Q: The target is a ubiquitin-like protease family profile domain-containing protein from Brassica.

Target sequence: MQEIDTAMYLFRERTSLKRWRPHRVAFMTVIFSNMINKEYGHLEAQGRKNYMLHNLLLQFGKGVLPPHGRTHEIWNIDVDRLYVPVHVSGNHWIALCISFVTRSIEVFDCSGRKRYKEVDGFANLIPRIVKAVQPMRHQKDFAVGAYTVSYVPVGNLNKSACDCGVYAVKFIECHALGFELSLLHDGNIIEARHRILWDLWKQLMIRN

Starting minibinder: MEEKLKKMSLEELFKFMDKKFQEFFNYSQEYMNQTDDYDEILMEKLFAKEEEFMADQALIMKFILERMEQ

Co-folded model of the target and the binder:
């Protein structure tokens, strides 16, 4: 289910318009995930000492990018948490909740798999972006060491791999709002997908 | 594209939506990889492509919802 990227795009729009209740959060789309992956390749190739943070990553940390739903909210100053969709091999989705406050990443993966190299890019690059967008006099107080990664327990959600996008959307929505995850299972997943599609379509038609 | 969507079953519409996302995802990766020195102009084009993709998704979702209500 590929609707998660569209959902993130609309969550970001909703946040920028202050139309729903989570505050001090930012939502990204797969464009950001792809950029982190490319830049982590540069960091690995150039080495931690020689890697210079790409200026466009600063624009994400300043709330200037993505241009859709632009807020100008600065990471760690105006934003405490970042939600990121990550498409991994095998047509599979995972979701990240990145906390600037705790310097940690929670990984949601309905398959129960516990290690994705794609997360390493975020763990290593997010702290660099956060540091670079702080006021100059405060930047020395920010470490660039990797964020801690933990995996959300998924014992009762370990169902079909083809439905991970639906579970990921619900996880992000519930987590951002401070709710317990509503239990989805194979018996109600079609209804859940229908509700998600209706919400996305309605939001997209309103913006037009 | 709308004429094509009118002829699709619910199953075909879902597959088409997934195909369009995969095309955009692959485009985004390849676009980022075309140079090591990408800049604001290249990224503006990629974000414009995202807007096109979202418009396509909205249209596909419209037909999916219509099929589900029939």
């Amino acid at each position: 289910m590929q609707e998660i990227d569209t959902a993130m795009y609309l969550f970001r729009e909703r946040t920028s318009l202050k139309r729903w209740r989570p505050h001090r959060v930012a939502f990204m789309t797969v464009i950001f995930s792809n950029m982190i992956n490319k830049e982590y390749g540069h960091l690995e190739a150039q080495g931690r000492k020689n890697y210079m943070l790409h200026n466009l990553l600063l624009q994400f940390g300043k709330g200037v990018l993505p241009p859709h739903g632009r807020t100008h909210e600065i990471w760690n100053i105006d934003v405490d948490r970042l939600y990121v969709p990550v498409h991994v091999s095998g047509n599979h989705w995972i979701a990240l909740c990145i906390s600037f406050v705790t310097r940690s990443i929670e990984v949601f993966d309905c398959s129960g798999r516990k290690r994705y190299k794609e997360v390493d890019g975020f763990a290593n690059l997010i702290p660099r972006i956060v540091k670079a967008v702080q006021p100059m006099r405060h930047q020395k107080d920010f470490a660039v060491g990797a964020y801690t990664v933990s995996y959300v327990p998924v014992g009762n959600l370990n169902k079909s791999a083809c439905d991970c996008g639906v579970y990921a959307v619900k996880f992000i929505e519930c987590h951002a709002l401070g709710f317990e995850l509503s239990l989805l299972h194979d018996g109600n997943i079609i209804e859940a997908r229908h509700r998600i599609l209706w919400d996305l379509w309605k939001q997209l038609m309103i913006r037009n | 594209m709308e004429e094509k969507l009118k002829k699709m079953s619910l199953e075909e519409l879902f597959k088409f939506m997934d195909k369009k996302f995969q095309e955009f995802f692959n485009y985004s990766q390849e676009y980022m990889n075309q140079t090591d020195d990408y800049d604001e102009i290249l990224m503006e084009k990629l974000f414009a492509k995202e807007e096109e993709f979202m418009a396509d998704q909205a249209l596909i979702m419209k037909f999916i919802l219509e099929r589900m209500e029939q």

A: All structures and binding outcomes here are computer predictions, not measurements.

Q: The first step is Asp39Arg/Gln57Met in the binder. Loop residue Asp39 grazes target Leu56, and Gln57 in helix 3 grazes target Thr6. How does it fare?

A: It ranks far worse than the start, which remains the parent. Arg39 finds no steady partner, Met57 makes only glancing contacts, and binder Tyr38 loses its backbone hydrogen bond to target His54. The charge reversal may unsettle the loop.

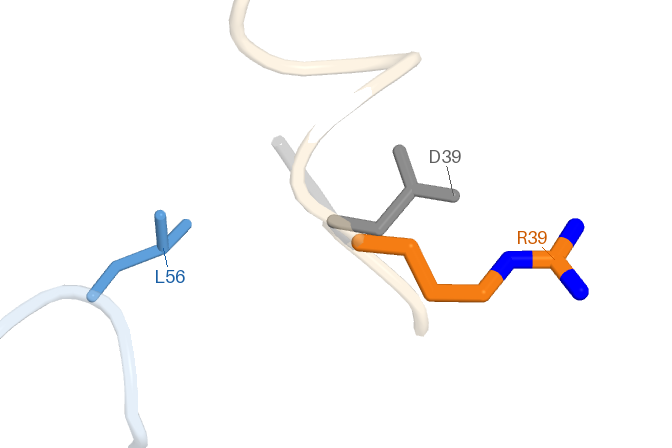
Asp39Arg near target Leu56, with the old side chain gray, the new one orange and target residues blue. In every panel, a dashed line is a polar contact in that particular model; the text counts only contacts that most of the models share.

Q: What about Phe14Leu/Phe25Ser/Met43Gln? In helix 2, Phe14 lies against target Arg193 and Leu197, and Phe25 against Val30 and His87. Met43, in helix 3, meets target Leu56.

A: This scores far below the parent. Gln43 still reaches target Leu56, but Leu14 and Ser25 hardly meet the target. Giving up two rings probably leaves too much surface uncovered.

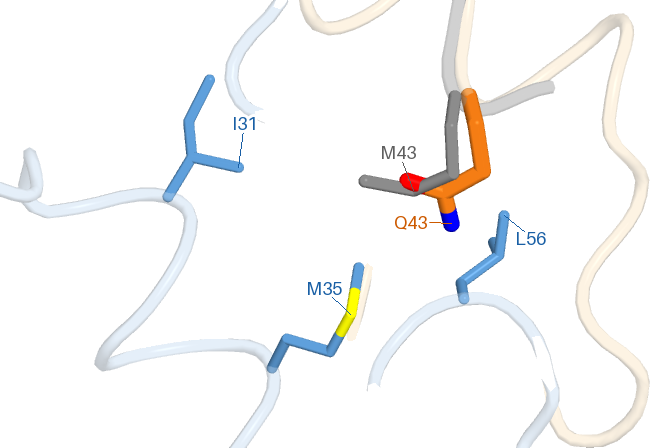
Met43Gln beside target Ile31, Met35 and Leu56.

Q: Asp36Gln/Asp39Phe changes the loop, where Asp36 forms a salt bridge with target Lys38 and Asp39 brushes Leu56. What happens?

A: It ranks far worse, with no reliable binding mode predicted. Neutral glutamine cannot form that salt bridge, though either edit could be responsible.

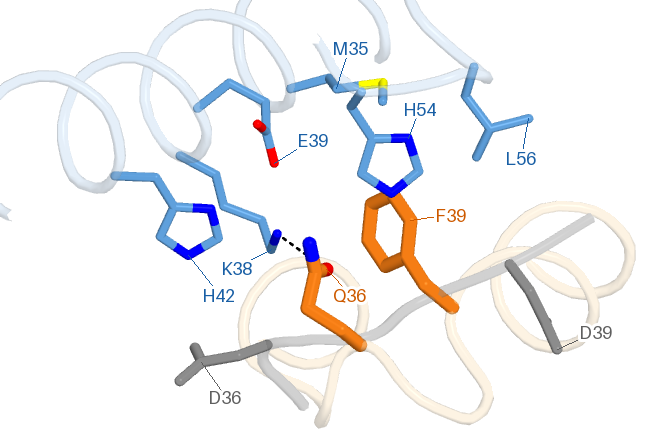
Asp36Gln/Asp39Phe near target Lys38, His42 and Leu56.

Q: Next is Asn33Asp/Glu50Tyr/Gln57Ala. Asn33 and Gln57 skim target Lys38 and Thr6, respectively. Glu50 hydrogen-bonds to target Thr29 and touches Tyr9 and Ile31, close to the like-charged Asp5.

A: The variant ranks worse. Asp33 gains a salt bridge with target Lys38, and Tyr50 hydrogen-bonds to target Asp5 instead of Thr29, while Ala57 has no lasting contact. These seemingly reasonable contacts don't explain the drop.

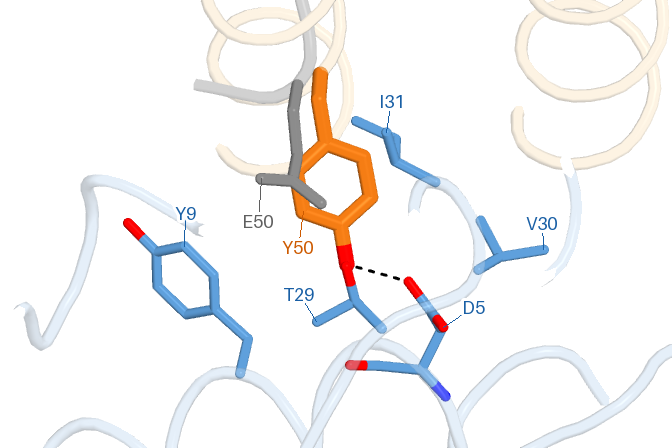
Glu50Tyr among target Asp5, Tyr9, Thr29 and Ile31.

Q: And Phe25Glu/Asp39Glu/Leu65Phe? Phe25 covers target Val30 and His87, Asp39 grazes Leu56, and the binder's Leu65, in helix 3, nestles against target Leu197, Trp198 and Trp201.

A: That scores below the parent. Glu25 hydrogen-bonds to target His87 but leaves Val30, Phe65 misses target Leu197, and Glu39 has no steady partner. The lost hydrophobic contact may outweigh the new bond.

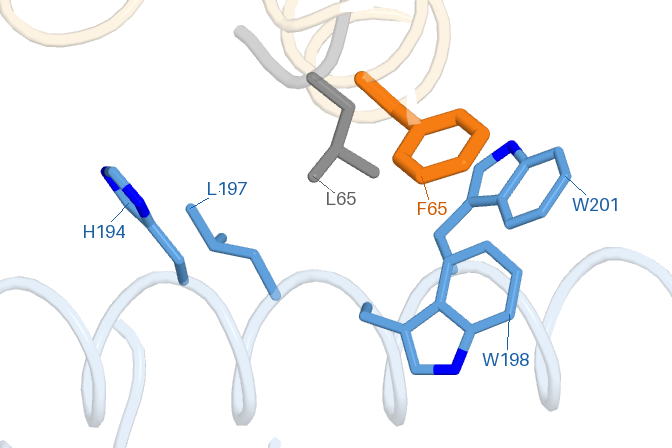
Leu65Phe beside target Leu197, Trp198 and Trp201.

Q: Now Met32Leu/Ile64Tyr. Met32, late in helix 2, touches target Met35 and Lys38, with a backbone hydrogen bond to the latter. Ile64, in helix 3, just reaches target Leu197.

A: This ranks better and becomes the parent. Leu32 keeps the backbone bond and lies against target Asn34 and Met35. Tyr64 covers target His194 and Leu197 and hydrogen-bonds to Arg193 and His194. Its longer reach plausibly helps, though Leu32 may contribute too.

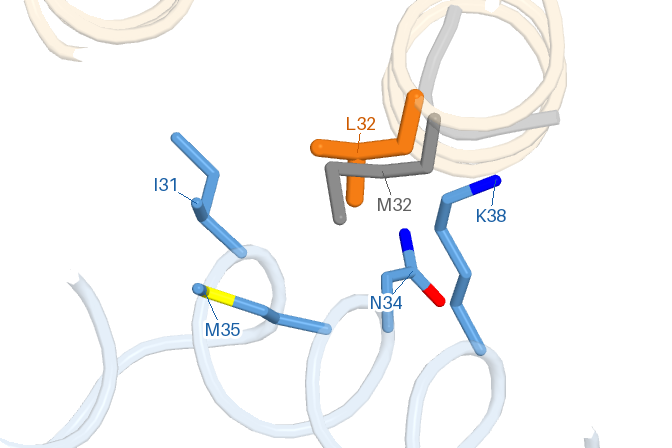
Met32Leu beside target Asn34, Met35 and Lys38.

Q: How about Leu32Ile/Phe47Glu/Leu65Phe? Leu32 touches target Asn34 and Met35, and Leu65 meets Leu197, Trp198 and Trp201. Phe47, in helix 3, sits among the target's Ile31, Phe60, Leu65, Pro66 and Pro67.

A: It ranks worse. Ile32 and Phe65 keep their predecessors' partners, but Glu47 retains only target Pro67. A carboxylate is probably a poor substitute for a ring in that greasy pocket.

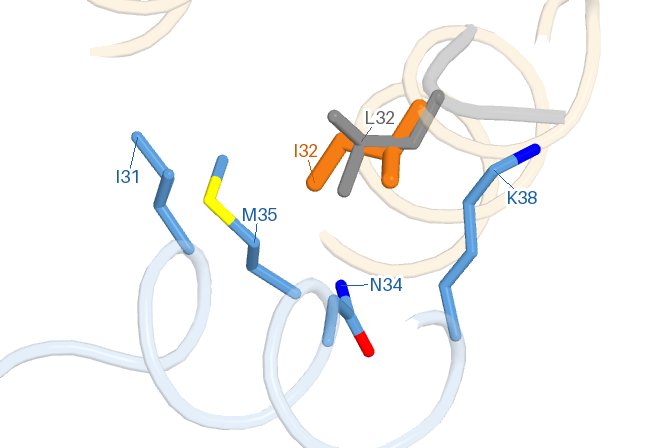
Leu32Ile beside target Asn34, Met35 and Lys38.

Q: Consider Phe14Trp/Met17Arg/Tyr64Phe. Phe14 touches target Glu3, Arg193 and Leu197, Met17 touches Gln2 and Leu197, and Tyr64 hydrogen-bonds to Arg193 and His194.

A: The result scores below the parent. Trp14 keeps the same neighbors, Arg17 trades its contacts for a salt bridge with target Glu3, and Phe64 holds only target Leu197. That exposed bridge may not repay the lost packing and hydrogen bonds.

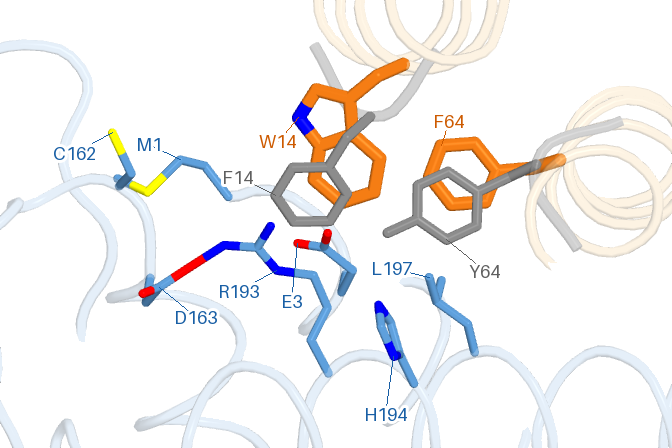
Phe14Trp/Tyr64Phe near target Glu3, Arg193, His194 and Leu197.

Q: What does Phe14Tyr/Phe25Asn/Asn26Asp do? Phe14 rests on target Glu3, Arg193 and Leu197, and Phe25 now on Asn34, His87 and Trp93. Asn26 has no steady partner.

A: It scores above the parent, so all three edits carry forward. Tyr14 keeps the ring's packing and adds a hydrogen bond to target Glu3. Binder Asn25 and Gln29 both hydrogen-bond to target Asn34, while Asp26 stays unengaged. These polar links may compensate for losing the ring at 25.

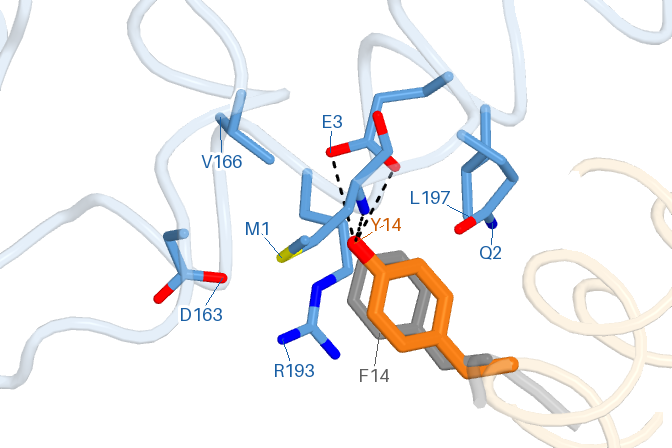
Phe14Tyr among target Glu3, Arg193 and Leu197.

Q: Then comes Leu32Tyr/Phe47Val/Glu51Asp. Leu32 has its backbone bond to target Lys38, and Phe47 fills the pocket by target Phe60. Glu51 hydrogen-bonds to target Tyr9 and pairs with Arg207.

A: This ranks far worse. Tyr32 loses the backbone bond, Val47 reaches only target Pro67, and Asp51 loses both polar links. The side chains at 47 and 51 are probably too short.

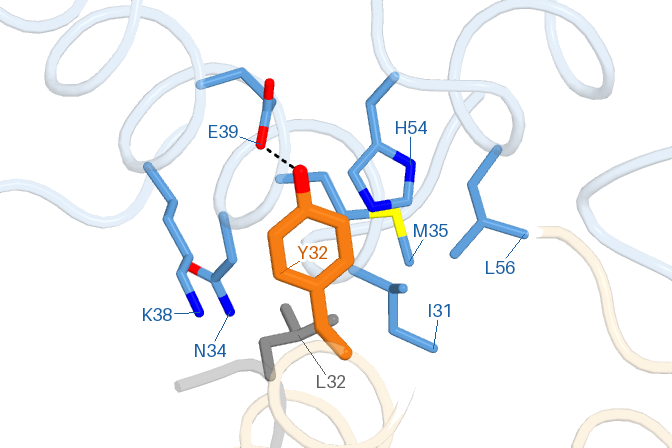
Leu32Tyr near target Asn34, Met35 and Lys38.

Q: And Tyr14Leu/Asp36Ile/Phe47Ile? Tyr14 spans target Glu3, Arg193 and Leu197, Asp36 binds Lys38 and His42, and Phe47 occupies its hydrophobic pocket.

A: The design scores far below the parent. Leu14 merely grazes target Arg193, Ile36 swaps its links for a backbone hydrogen bond to target His54, and Ile47 touches only target Pro67. Hydrophobicity alone seems not to replace a ring's reach.

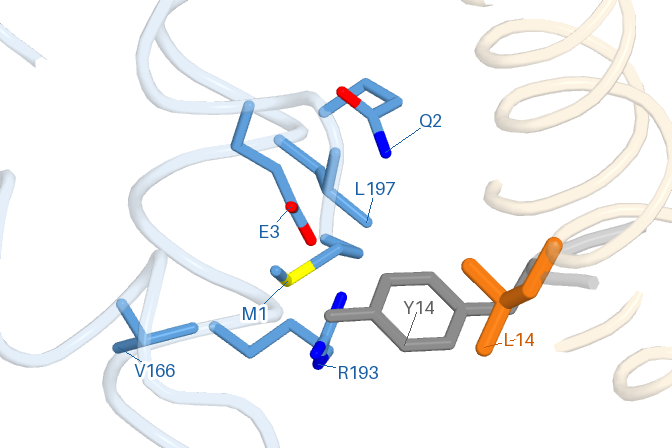
Tyr14Leu near target Glu3, Arg193 and Leu197.

Q: Next is Lys15Glu/Ser28Val/Glu69Asn. Lys15 has no lasting contact, Ser28 in helix 2 hydrogen-bonds to target Asn34, and Glu69 brushes target Trp198.

A: It ranks better and takes over as parent. Val28 lies against target Ile31 and Asn34, while Glu15 and Asn69 have no steady partners. Binder Asp18 and Gln22 gain hydrogen bonds to target Asn91 and His87, respectively. Valine may suit the greasy Ile31, but its effect isn't isolated.

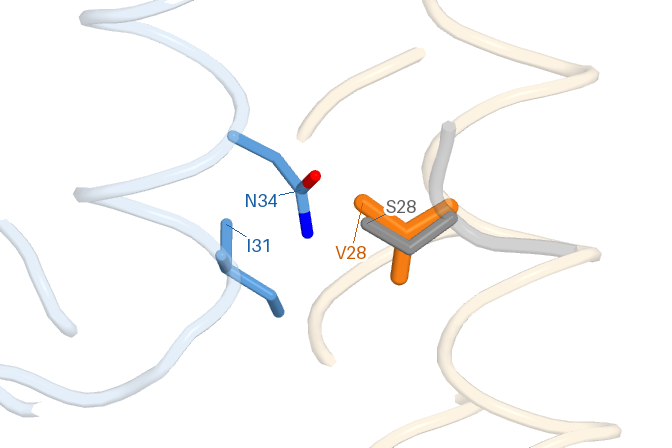
Ser28Val beside target Ile31 and Asn34.

Q: What of Met43Leu/Lys62Met/Tyr64Thr? Met43 touches target Met35 and Leu56, Lys62 lies along Trp201, and Tyr64 hydrogen-bonds to Arg193 and His194.

A: It ranks about level, and the parent stays. Leu43 and Met62 keep the same partners, while Thr64 touches only target Leu197. Either tyrosine's hydrogen bonds are dispensable or the other edits offset their loss.

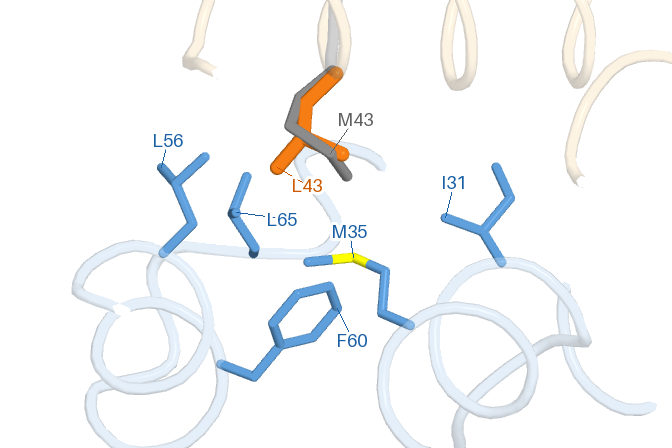
Met43Leu beside target Met35 and Leu56.

Q: Now Leu46Arg/Phe47Lys. Both old residues touch target Ile31, and Phe47 also reaches the pocket around Phe60.

A: This ranks far worse, and the model cannot place the binder with confidence. Burying two positive charges against a hydrophobic patch would likely be costly.

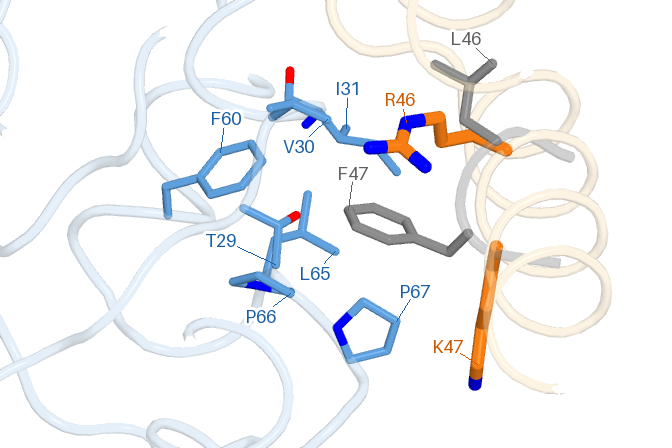
Leu46Arg/Phe47Lys overlaid on the parent's pose, near target Ile31, Phe60 and Pro67.

Q: How does Tyr14Phe/Met17Lys/Tyr64Ile fare? Tyr14 now hydrogen-bonds to target Glu3, Asp163 and the Met1 backbone. Met17 touches target Gln2 and Leu197, and Tyr64 binds Arg193 and His194.

A: It scores below the parent. Phe14 still rests on target Arg193 and Leu197 but lacks the hydrogen bonds, and Ile64 only skims Leu197. Lys17 forms a salt bridge with target Glu3, which again seems insufficient compensation.

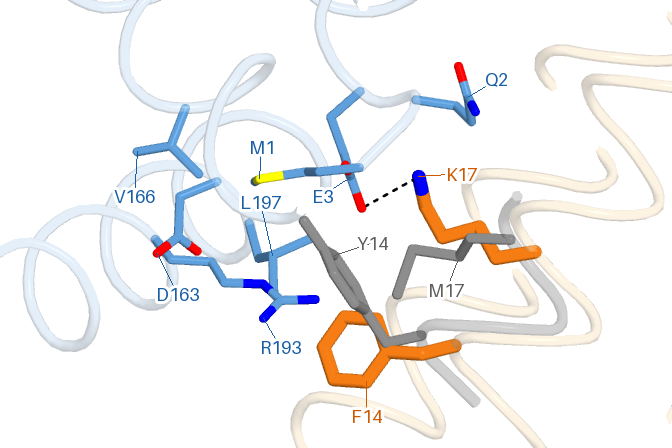
Tyr14Phe/Met17Lys near target Met1, Glu3, Asp163 and Leu197.

Q: And Phe21Met/Glu50Phe/Lys62Tyr? Phe21, in helix 2, sits among target Gln2, Asp5, Val30, His87 and Trp93. Glu50 hydrogen-bonds to target Thr29, and Lys62 leans on Trp201.

A: The variant ranks far worse, with no dependable placement. Losing the well-enclosed Phe21 ring is a plausible cause, but the other edits could share the blame.

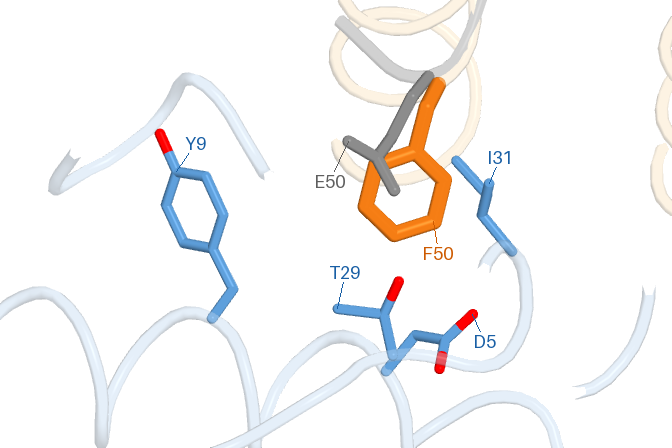
Glu50Phe near target Asp5, Tyr9, Thr29 and Ile31.

Q: Which design is best overall?

A: The parent established by Lys15Glu/Ser28Val/Glu69Asn, which also carries Met32Leu/Ile64Tyr and Phe14Tyr/Phe25Asn/Asn26Asp. It ranks far better than the start, with a confidently predicted interface.

Final sequence: MEEKLKKMSLEELYEFMDKKFQEFNDYVQEYLNQTDDYDEILMEKLFAKEEEFMADQALIMKFYLERMNQ

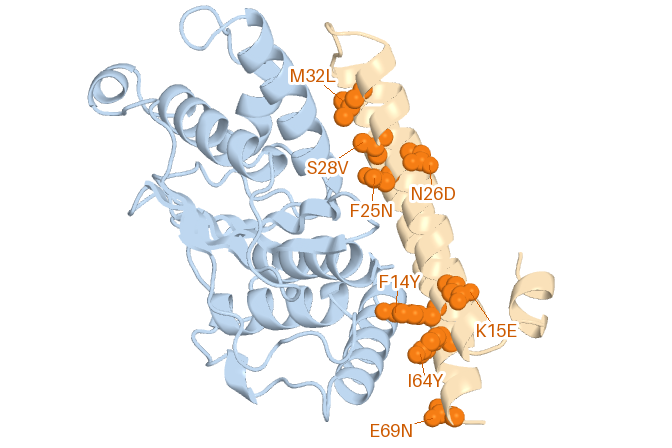
The final complex, with the target pale blue, the binder pale orange and side chains that differ from the start as orange spheres.

Q: What does this target want from a binder?

A: Edits always come in groups, so individual preferences are inferences. The predictions favor aromatic anchors: Phe47 in the pocket by target Phe60, Phe21 by target Val30 and Trp93, and Tyr14 on target Arg193 and Leu197, within hydrogen-bonding reach of Glu3.

Binder Val28, Leu32 and Leu46 cover the patch around target Ile31 and Met35. Binder Met17, Met61 and Leu65 supply hydrophobic packing around target Leu197, where Tyr64 fits but may be replaceable.

Polar residues suit the edges: binder Asn25 and Gln29 at target Asn34, Asp36 at target Lys38, and Glu51 at target Tyr9 and Arg207.

The predictions disfavor smaller or charged side chains at binder position 47, leucine at 14, positive charge at 17, aromatics at 50, phenylalanine at 65, and replacing the loop aspartates at 36 and 39.